Biochemist: The target is a type II toxin-antitoxin system RelE/ParE family toxin from Acidobacteriota: MRDHRVEPTDKALVDAGEAYFWINEQSEGIALRWYEGLLKAFRSLEKNPLRCPLAPESAFFEEEIRQLIYGKYRILFTVEGETVFVLRVRHGAQDYLKLEENDTTEE

The starting nanobody, numbered sequentially, is: QVQLVESGGGLVQVGGSLRLSCVVSGSYSSNAEIGWYRQAPGKRREMVADILSGGVKLYAGSVKGRFTISRDNAKKTSYLQMNNVKPEDTGVYYCRLDDTGDYWGQGTQVTVSS

Predicted starting complex, target first:
């Protein structure tokens, strides 16, 4: 199996930082270990990223958006050629969809 | 200070094509996220197409295979090529730049006549 290059988008990095901050308010040691584990989860996508199922969000995009579960978080990504683009890191309790950010209200 | 100016909107027949342009004045990073959003009357603004950091492109499922986003960093311009337009593509189209700040253009109207 050929290795992929894993490339987090700026939004994915912002998501990770916000999650780190949230966790760090509970315990400083836990946040760092959580973040280190997140980076290992990203690296795991170097091999066979298509093993991960389509995310529910994929229905609203042309691209296939896949998810990798990491604890209570979902790592959203898409594969283009030899590169895995990590798009978002979202807490499992958050609303789904790109639509949530633009279209979602209590409709 | 960054400003975005859209152009290329107008009236287009169902099945036709339009090309929208967004010229960025001020700072323009080749790695900044730049995209197109639209808002139909009575609806919320929705993403149409986006070029994320690293160059990955995402499109709304509603425009699958019909629209193409591109950028020309030398001209500081983003383009949205709209092909095979449908009545539901009617709305005001906004360019968005997400860099050190979040910037929006004033919008350009696209009206698809049936």
């Amino acid at each position: 199996m050929r290795d992929h290059r894993v490339e987090p988008t700026d939004k994915a990095l912002v998501d990770a930082g916000e999650a780190y901050f949230w966790i760090n308010e509970q315990s400083e040691g836990i946040a760092l270990r959580w973040y280190e584990g997140l980076l290992k989860a990203f690296r795991s996508l170097e091999k066979n990223p298509l093993r991960c199922p389509l995310a529910p969000e994929s229905a609203f995009f042309e691209e296939e958006i896949r998810q990798l579960i990491y604890g209570k978080y979902r790592i959203l990504f898409t594969v283009e050629g030899e590169t895995v683009f990590v798009l978002r890191v979202r807490h499992g309790a958050q609303d789904y969809l790109k639509l949530e950010e633009n279209d979602t209200t209590e409709e | 200070q960054v400003q975005l100016v859209e152009s290329g909107g107008g009236l287009v027949q169902v099945g036709g094509s339009l090309r929208l342009s967004c010229v960025v004045s001020g700072s323009y990073s080749s790695n900044a996220e730049i995209g197109w959003y639209r808002q139909a009357p009575g609806k919320r603004r929705e993403m149409v197409a986006d070029i994320l950091s690293g160059g990955v492109k995402l499109y709304a499922g509603s425009v699958k295979g019909r629209f193409t986003i591109s950028r020309d960093n030398a001209k500081k311009t983003s383009y949205l090529q709209m092909n095979n337009v449908k009545p539901e593509d009617t709305g005001v189209y906004y360019c968005r730049l997400d860099d050190t700040g979040d910037y929006w253009g004033q919008g350009t109207q696209v009206t698809v006549s049936s």

Structural biologist: Every structure and binding outcome here is predicted rather than measured.

Biochemist: What does L58T do in the binder's CDR2?

Structural biologist: The modelled interface deteriorates sharply. Leu58 rests against the target's Phe61, Glu63 and Leu87, whereas the mutant cannot be placed reliably. Threonine is shorter and more polar, so it probably covers this largely hydrophobic patch poorly.

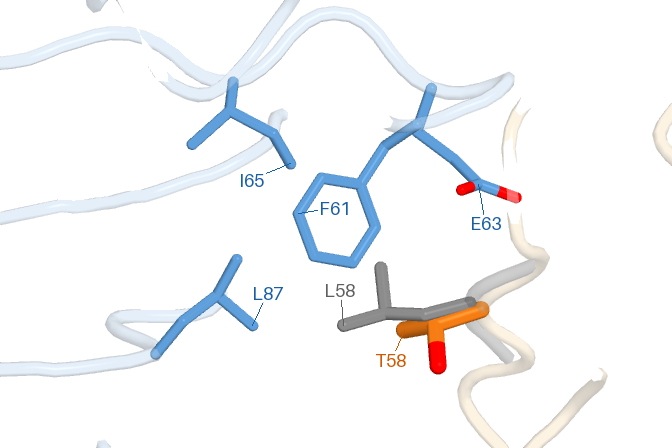
L58T overlaid on the earlier pose, with the old side chain gray, the new one orange, and target Phe61, Glu63, Ile65 and Leu87 blue. In every panel, a dashed line is a polar contact in that particular model; a bond that most other predictions lack is treated as absent in the text.

Biochemist: And E33Q, in CDR1?

Structural biologist: That is expected to be a much weaker binder. Glu33 lies against the target's Lys11 and forms a salt bridge with it. Glutamine has similar size but yields no dependable complex, suggesting that the charge matters.

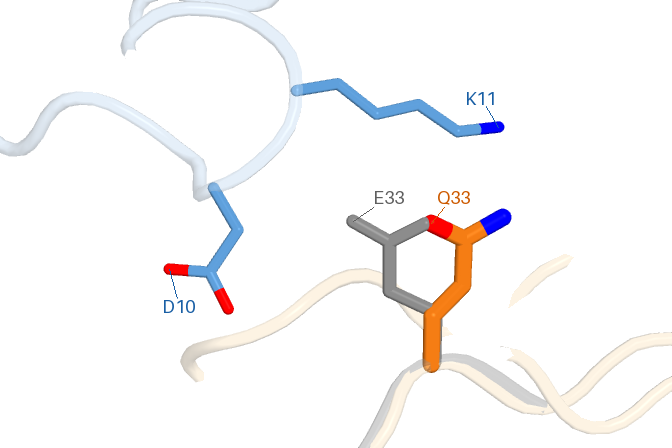
E33Q on the earlier pose, with target Asp10 and Lys11.

Biochemist: How does S53D fare in CDR2?

Structural biologist: It is predicted to be strongly deleterious. Ser53 touches the target's Asp10 and hydrogen bonds to its backbone; the mutant's placement is uncertain. Aspartate lacks the hydroxyl donor and may also repel Asp10.

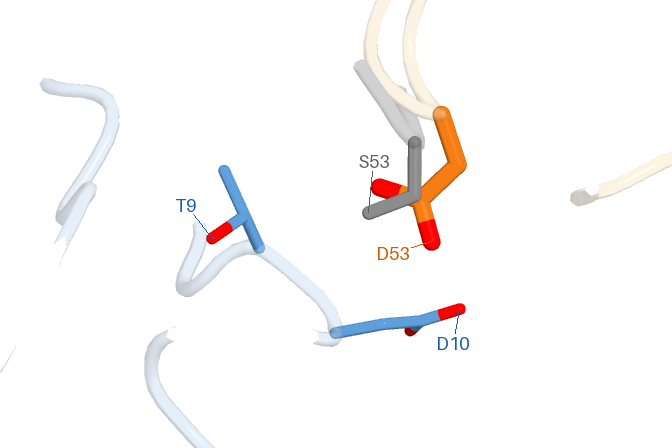
S53D on the earlier pose, with target Thr9 and Asp10.

Biochemist: What about L58N?

Structural biologist: Predicted binding is far weaker, with no clear docking arrangement. Asparagine is roughly leucine's shape, but its polar amide seems a poor partner for the target's Phe61 and Leu87.

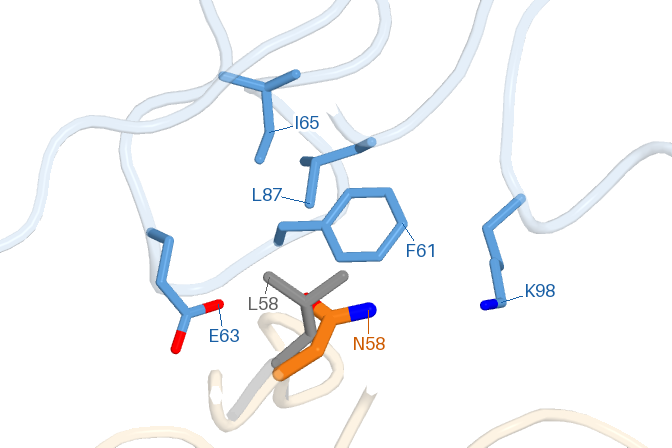
L58N on the earlier pose, with target Phe61, Glu63, Ile65, Leu87 and Lys98.

Biochemist: And L58V?

Structural biologist: The modelled interface again deteriorates greatly, and its geometry becomes unreliable. Valine is hydrophobic, but shorter and branched nearer the backbone, so it may not span the target's Phe61 and Leu87 as leucine does.

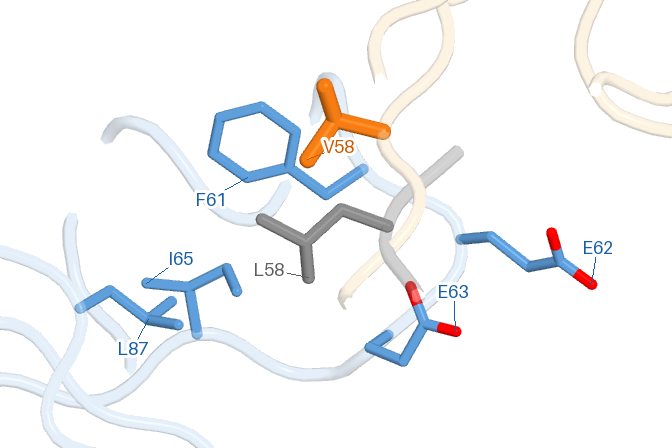
L58V with target Phe61, Glu62, Glu63, Ile65 and Leu87.

Biochemist: What happens with S53T?

Structural biologist: A much weaker binder is expected. Threonine keeps a hydroxyl that could bond to the target's Asp10 backbone, yet no convincing complex emerges. Its extra methyl may crowd the site or turn the hydroxyl away.

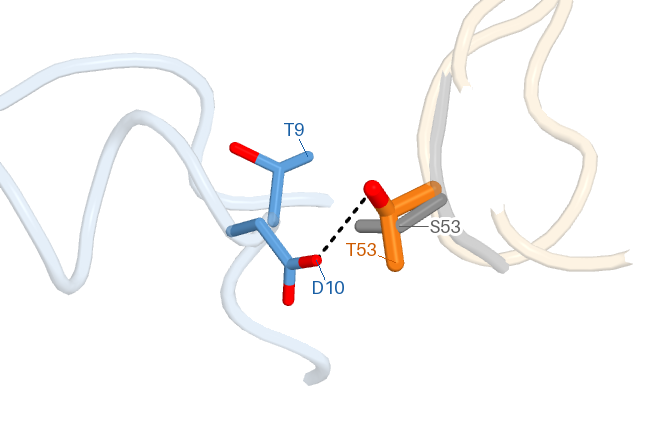
S53T beside target Thr9 and Asp10.

Biochemist: And with S53N?

Structural biologist: That mutation is also predicted to be highly deleterious, leaving the binding mode unresolved. Asparagine can donate hydrogen bonds, but its longer reach probably fails to reproduce serine's fit against the target's Asp10.

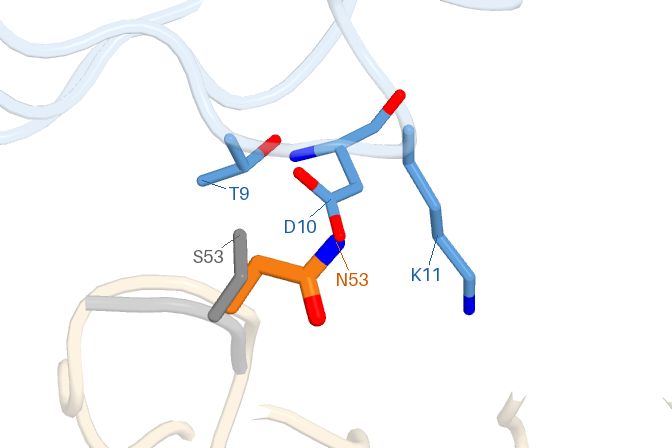
S53N on the earlier pose, with target Thr9, Asp10 and Lys11.

Biochemist: What does D50Y do in CDR2?

Structural biologist: The modelled interface deteriorates severely. Asp50 only grazes the target's Lys11, so its contacts hardly explain why the mutant has no reliable placement. Either the ring's bulk or the loss of negative charge near that lysine could be responsible.

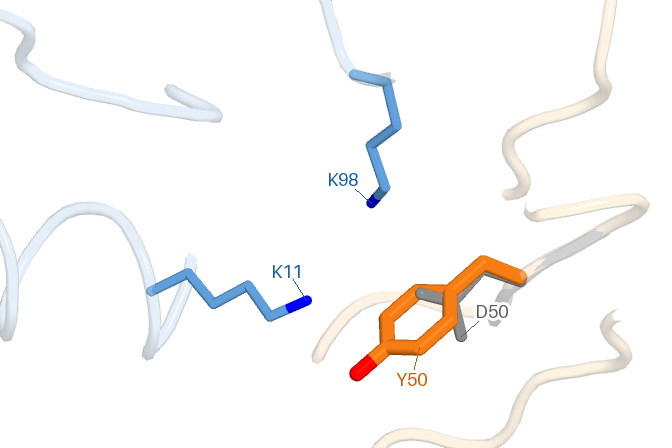
D50Y on the earlier pose, with target Lys11 and Lys98.

Biochemist: How about L58Y?

Structural biologist: It is expected to be a far weaker binder, without a trustworthy orientation. Tyrosine could in principle stack on the target's Phe61, but may be too large for the space leucine fills.

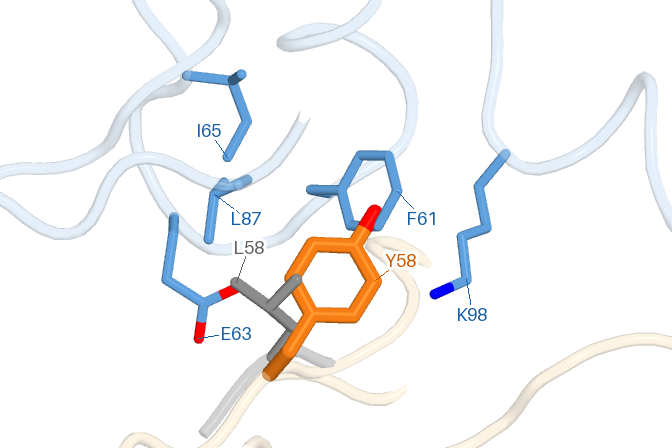
L58Y on the earlier pose, with target Phe61, Glu63, Ile65, Leu87 and Lys98.

Biochemist: And next door, Y59E?

Structural biologist: The prediction is strongly deleterious. Tyr59 leans on the target's Glu62, and its backbone hydrogen bonds to Glu63 and to the backbone of Glu62. The mutant has no well-defined complex, plausibly because those glutamates repel another acid.

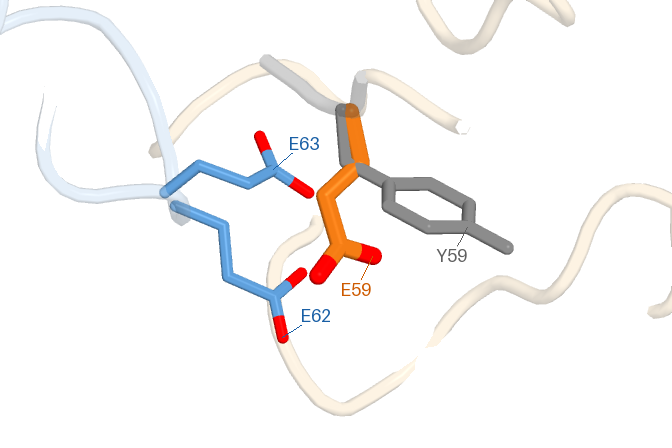
Y59E on the earlier pose, with target Glu62 and Glu63.

Biochemist: What about S30D, in CDR1?

Structural biologist: The modelled interface improves, and this mutant replaces the starting design as the running best. Neither serine nor aspartate here touches the target consistently. Elsewhere, binder Met47 gains contact with target Leu99, and binder Asp98 forms a salt bridge with target Lys11. The effect may be indirect, through loop shape or overall charge, but the contacts don't establish how.

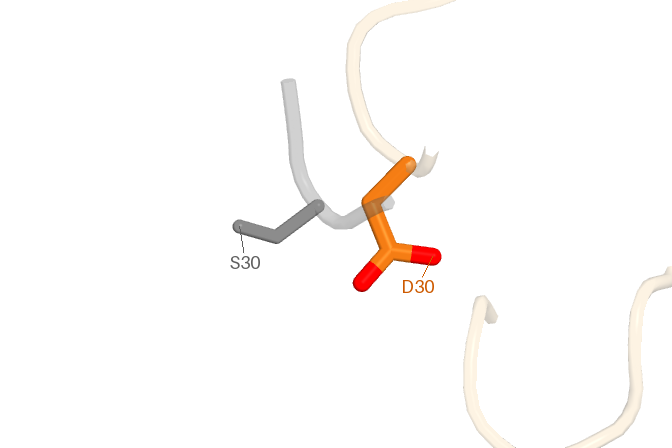
S30D, with no target residue close enough to draw.

Biochemist: On that background, what does S53A do?

Structural biologist: It is expected to bind much more weakly than the running best, and cannot be docked with confidence. Alanine should fit but cannot make serine's hydrogen bond to the target's Asp10 backbone. Taken with the other substitutions, this suggests the site needs both small size and a hydroxyl.

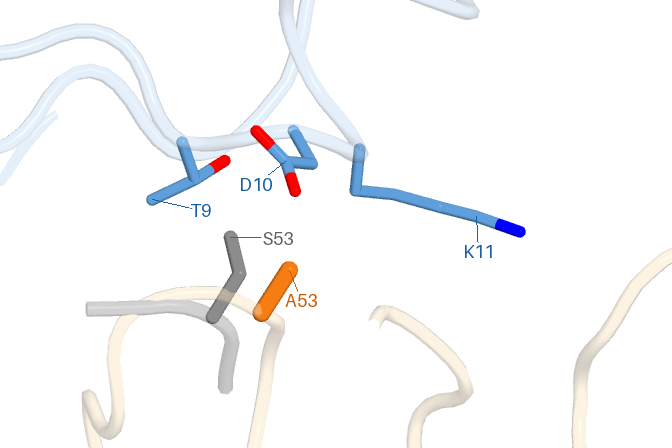
S53A with target Thr9, Asp10 and Lys11.

Biochemist: How does E33D fare?

Structural biologist: The modelled interface deteriorates sharply, with no settled arrangement. Aspartate keeps the charge but is one methylene shorter, so the salt bridge to the target's Lys11 probably depends on reach too.

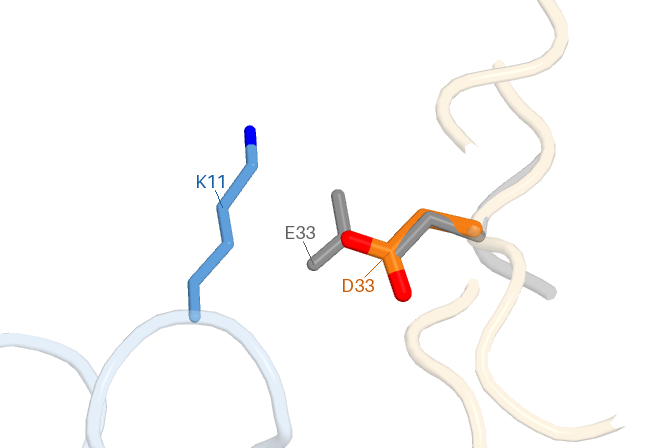
E33D on the earlier pose, with target Lys11.

Biochemist: And E33T?

Structural biologist: That is predicted to be very deleterious. Threonine offers neither the charge nor the length that glutamate presents to the target's Lys11, which may be why no credible complex appears.

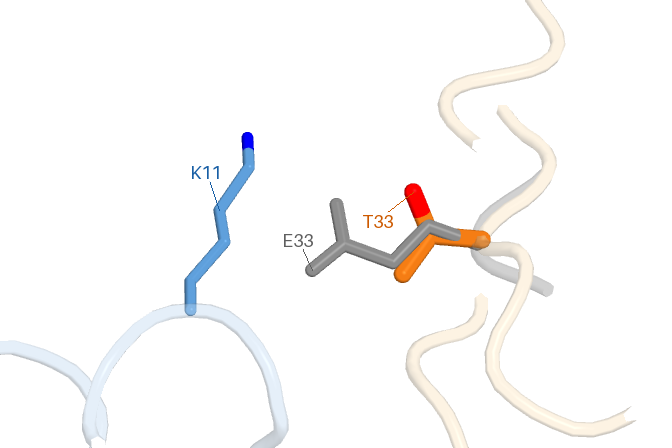
E33T on the earlier pose, with target Lys11.

Biochemist: What happens with R96Q, in CDR3?

Structural biologist: A far weaker binder is predicted. Arg96 sits near the target's Lys11, so removing its positive charge might seem helpful, yet the mutant's position becomes uncertain. The contacts don't explain this; arginine may help organize the binder's own loops.

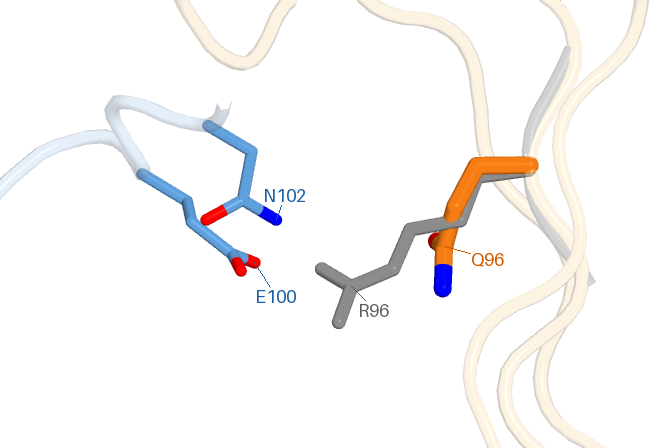
R96Q on the earlier pose, with target Glu100 and Asn102.

Biochemist: What about E33Y?

Structural biologist: The modelled interface deteriorates greatly and has no reliable geometry. An aromatic ring can lie against a lysine, but apparently cannot replace glutamate's salt bridge to the target's Lys11.

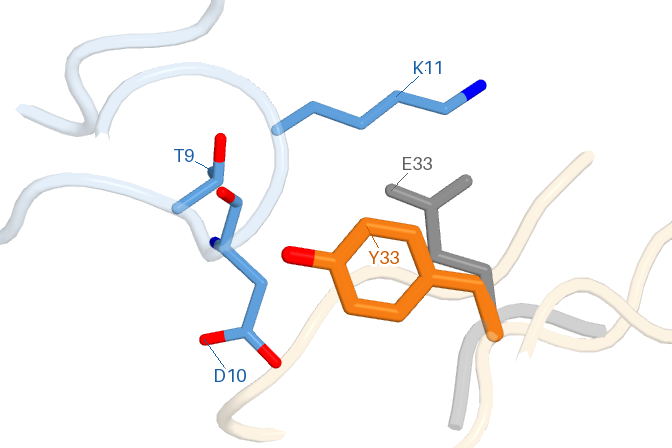
E33Y on the earlier pose, with target Thr9, Asp10 and Lys11.

Biochemist: And Y59H?

Structural biologist: It is predicted to be strongly beneficial and becomes the running best. His59 keeps tyrosine's packing against the target's Glu62 and the backbone hydrogen bonds with Glu62 and Glu63, while adding a side-chain hydrogen bond to Glu63. A compact ring that donates hydrogen bonds, and can become positively charged, probably suits this acidic spot better than tyrosine or glutamate.

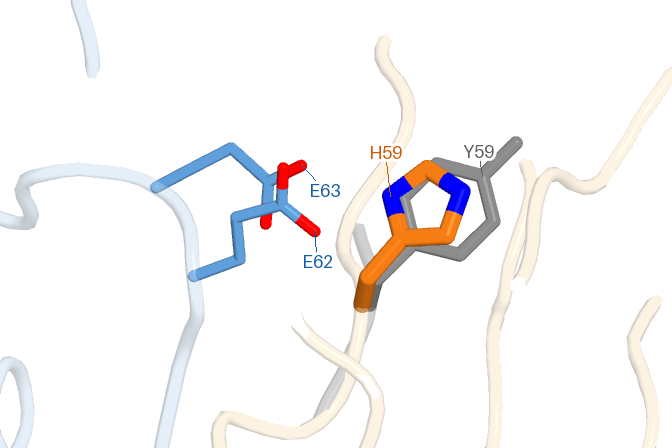
Y59H beside target Glu62 and Glu63.

Biochemist: Which design is best overall?

Structural biologist: S30D+Y59H is expected to be a much stronger binder than the starting design, although confidence in its modelled interface is only moderate. Its sequence is: QVQLVESGGGLVQVGGSLRLSCVVSGSYSDNAEIGWYRQAPGKRREMVADILSGGVKLHAGSVKGRFTISRDNAKKTSYLQMNNVKPEDTGVYYCRLDDTGDYWGQGTQVTVSS

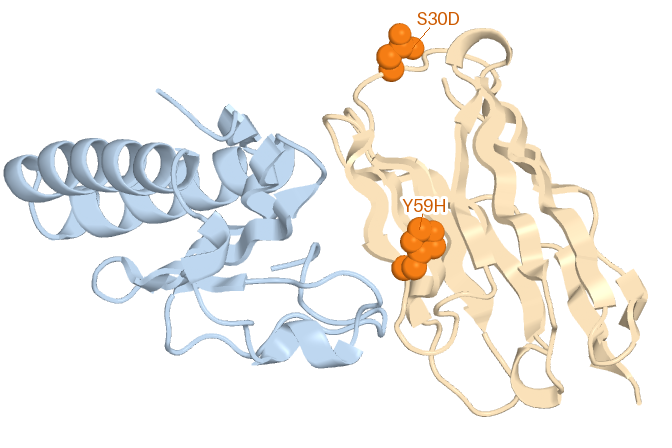
The final complex, with the target pale blue, the binder pale orange and the S30D+Y59H side chains as orange spheres.

Biochemist: So what does this target want from a binder?

Structural biologist: The predictions favor an interface carried largely by CDR2. Around the target's Thr9, Asp10 and Lys11, they favor binder Leu52 for packing, the small hydroxyl of Ser53 for hydrogen bonding, and the long acidic side chain of Glu33 for a salt bridge.

Along the target's Phe61, Glu62 and Glu63, they favor leucine's hydrophobic shape at binder position 58 and histidine's hydrogen-bond donor at 59. In support, binder Met47 covers target Phe61 and Leu99, while binder Val56, Gly61 and Lys64 meet target Phe85, the Phe60 backbone and Glu62, respectively; alternatives there are untested. Aspartate is favored at binder position 30 despite having no steady contact.

They disfavor changing the size or polarity of binder Leu58 and Ser53, shortening or neutralizing Glu33, and placing an acid at 59. D50Y and R96Q also caution against assuming that a residue is free to change because its contact looks marginal or unfavorable.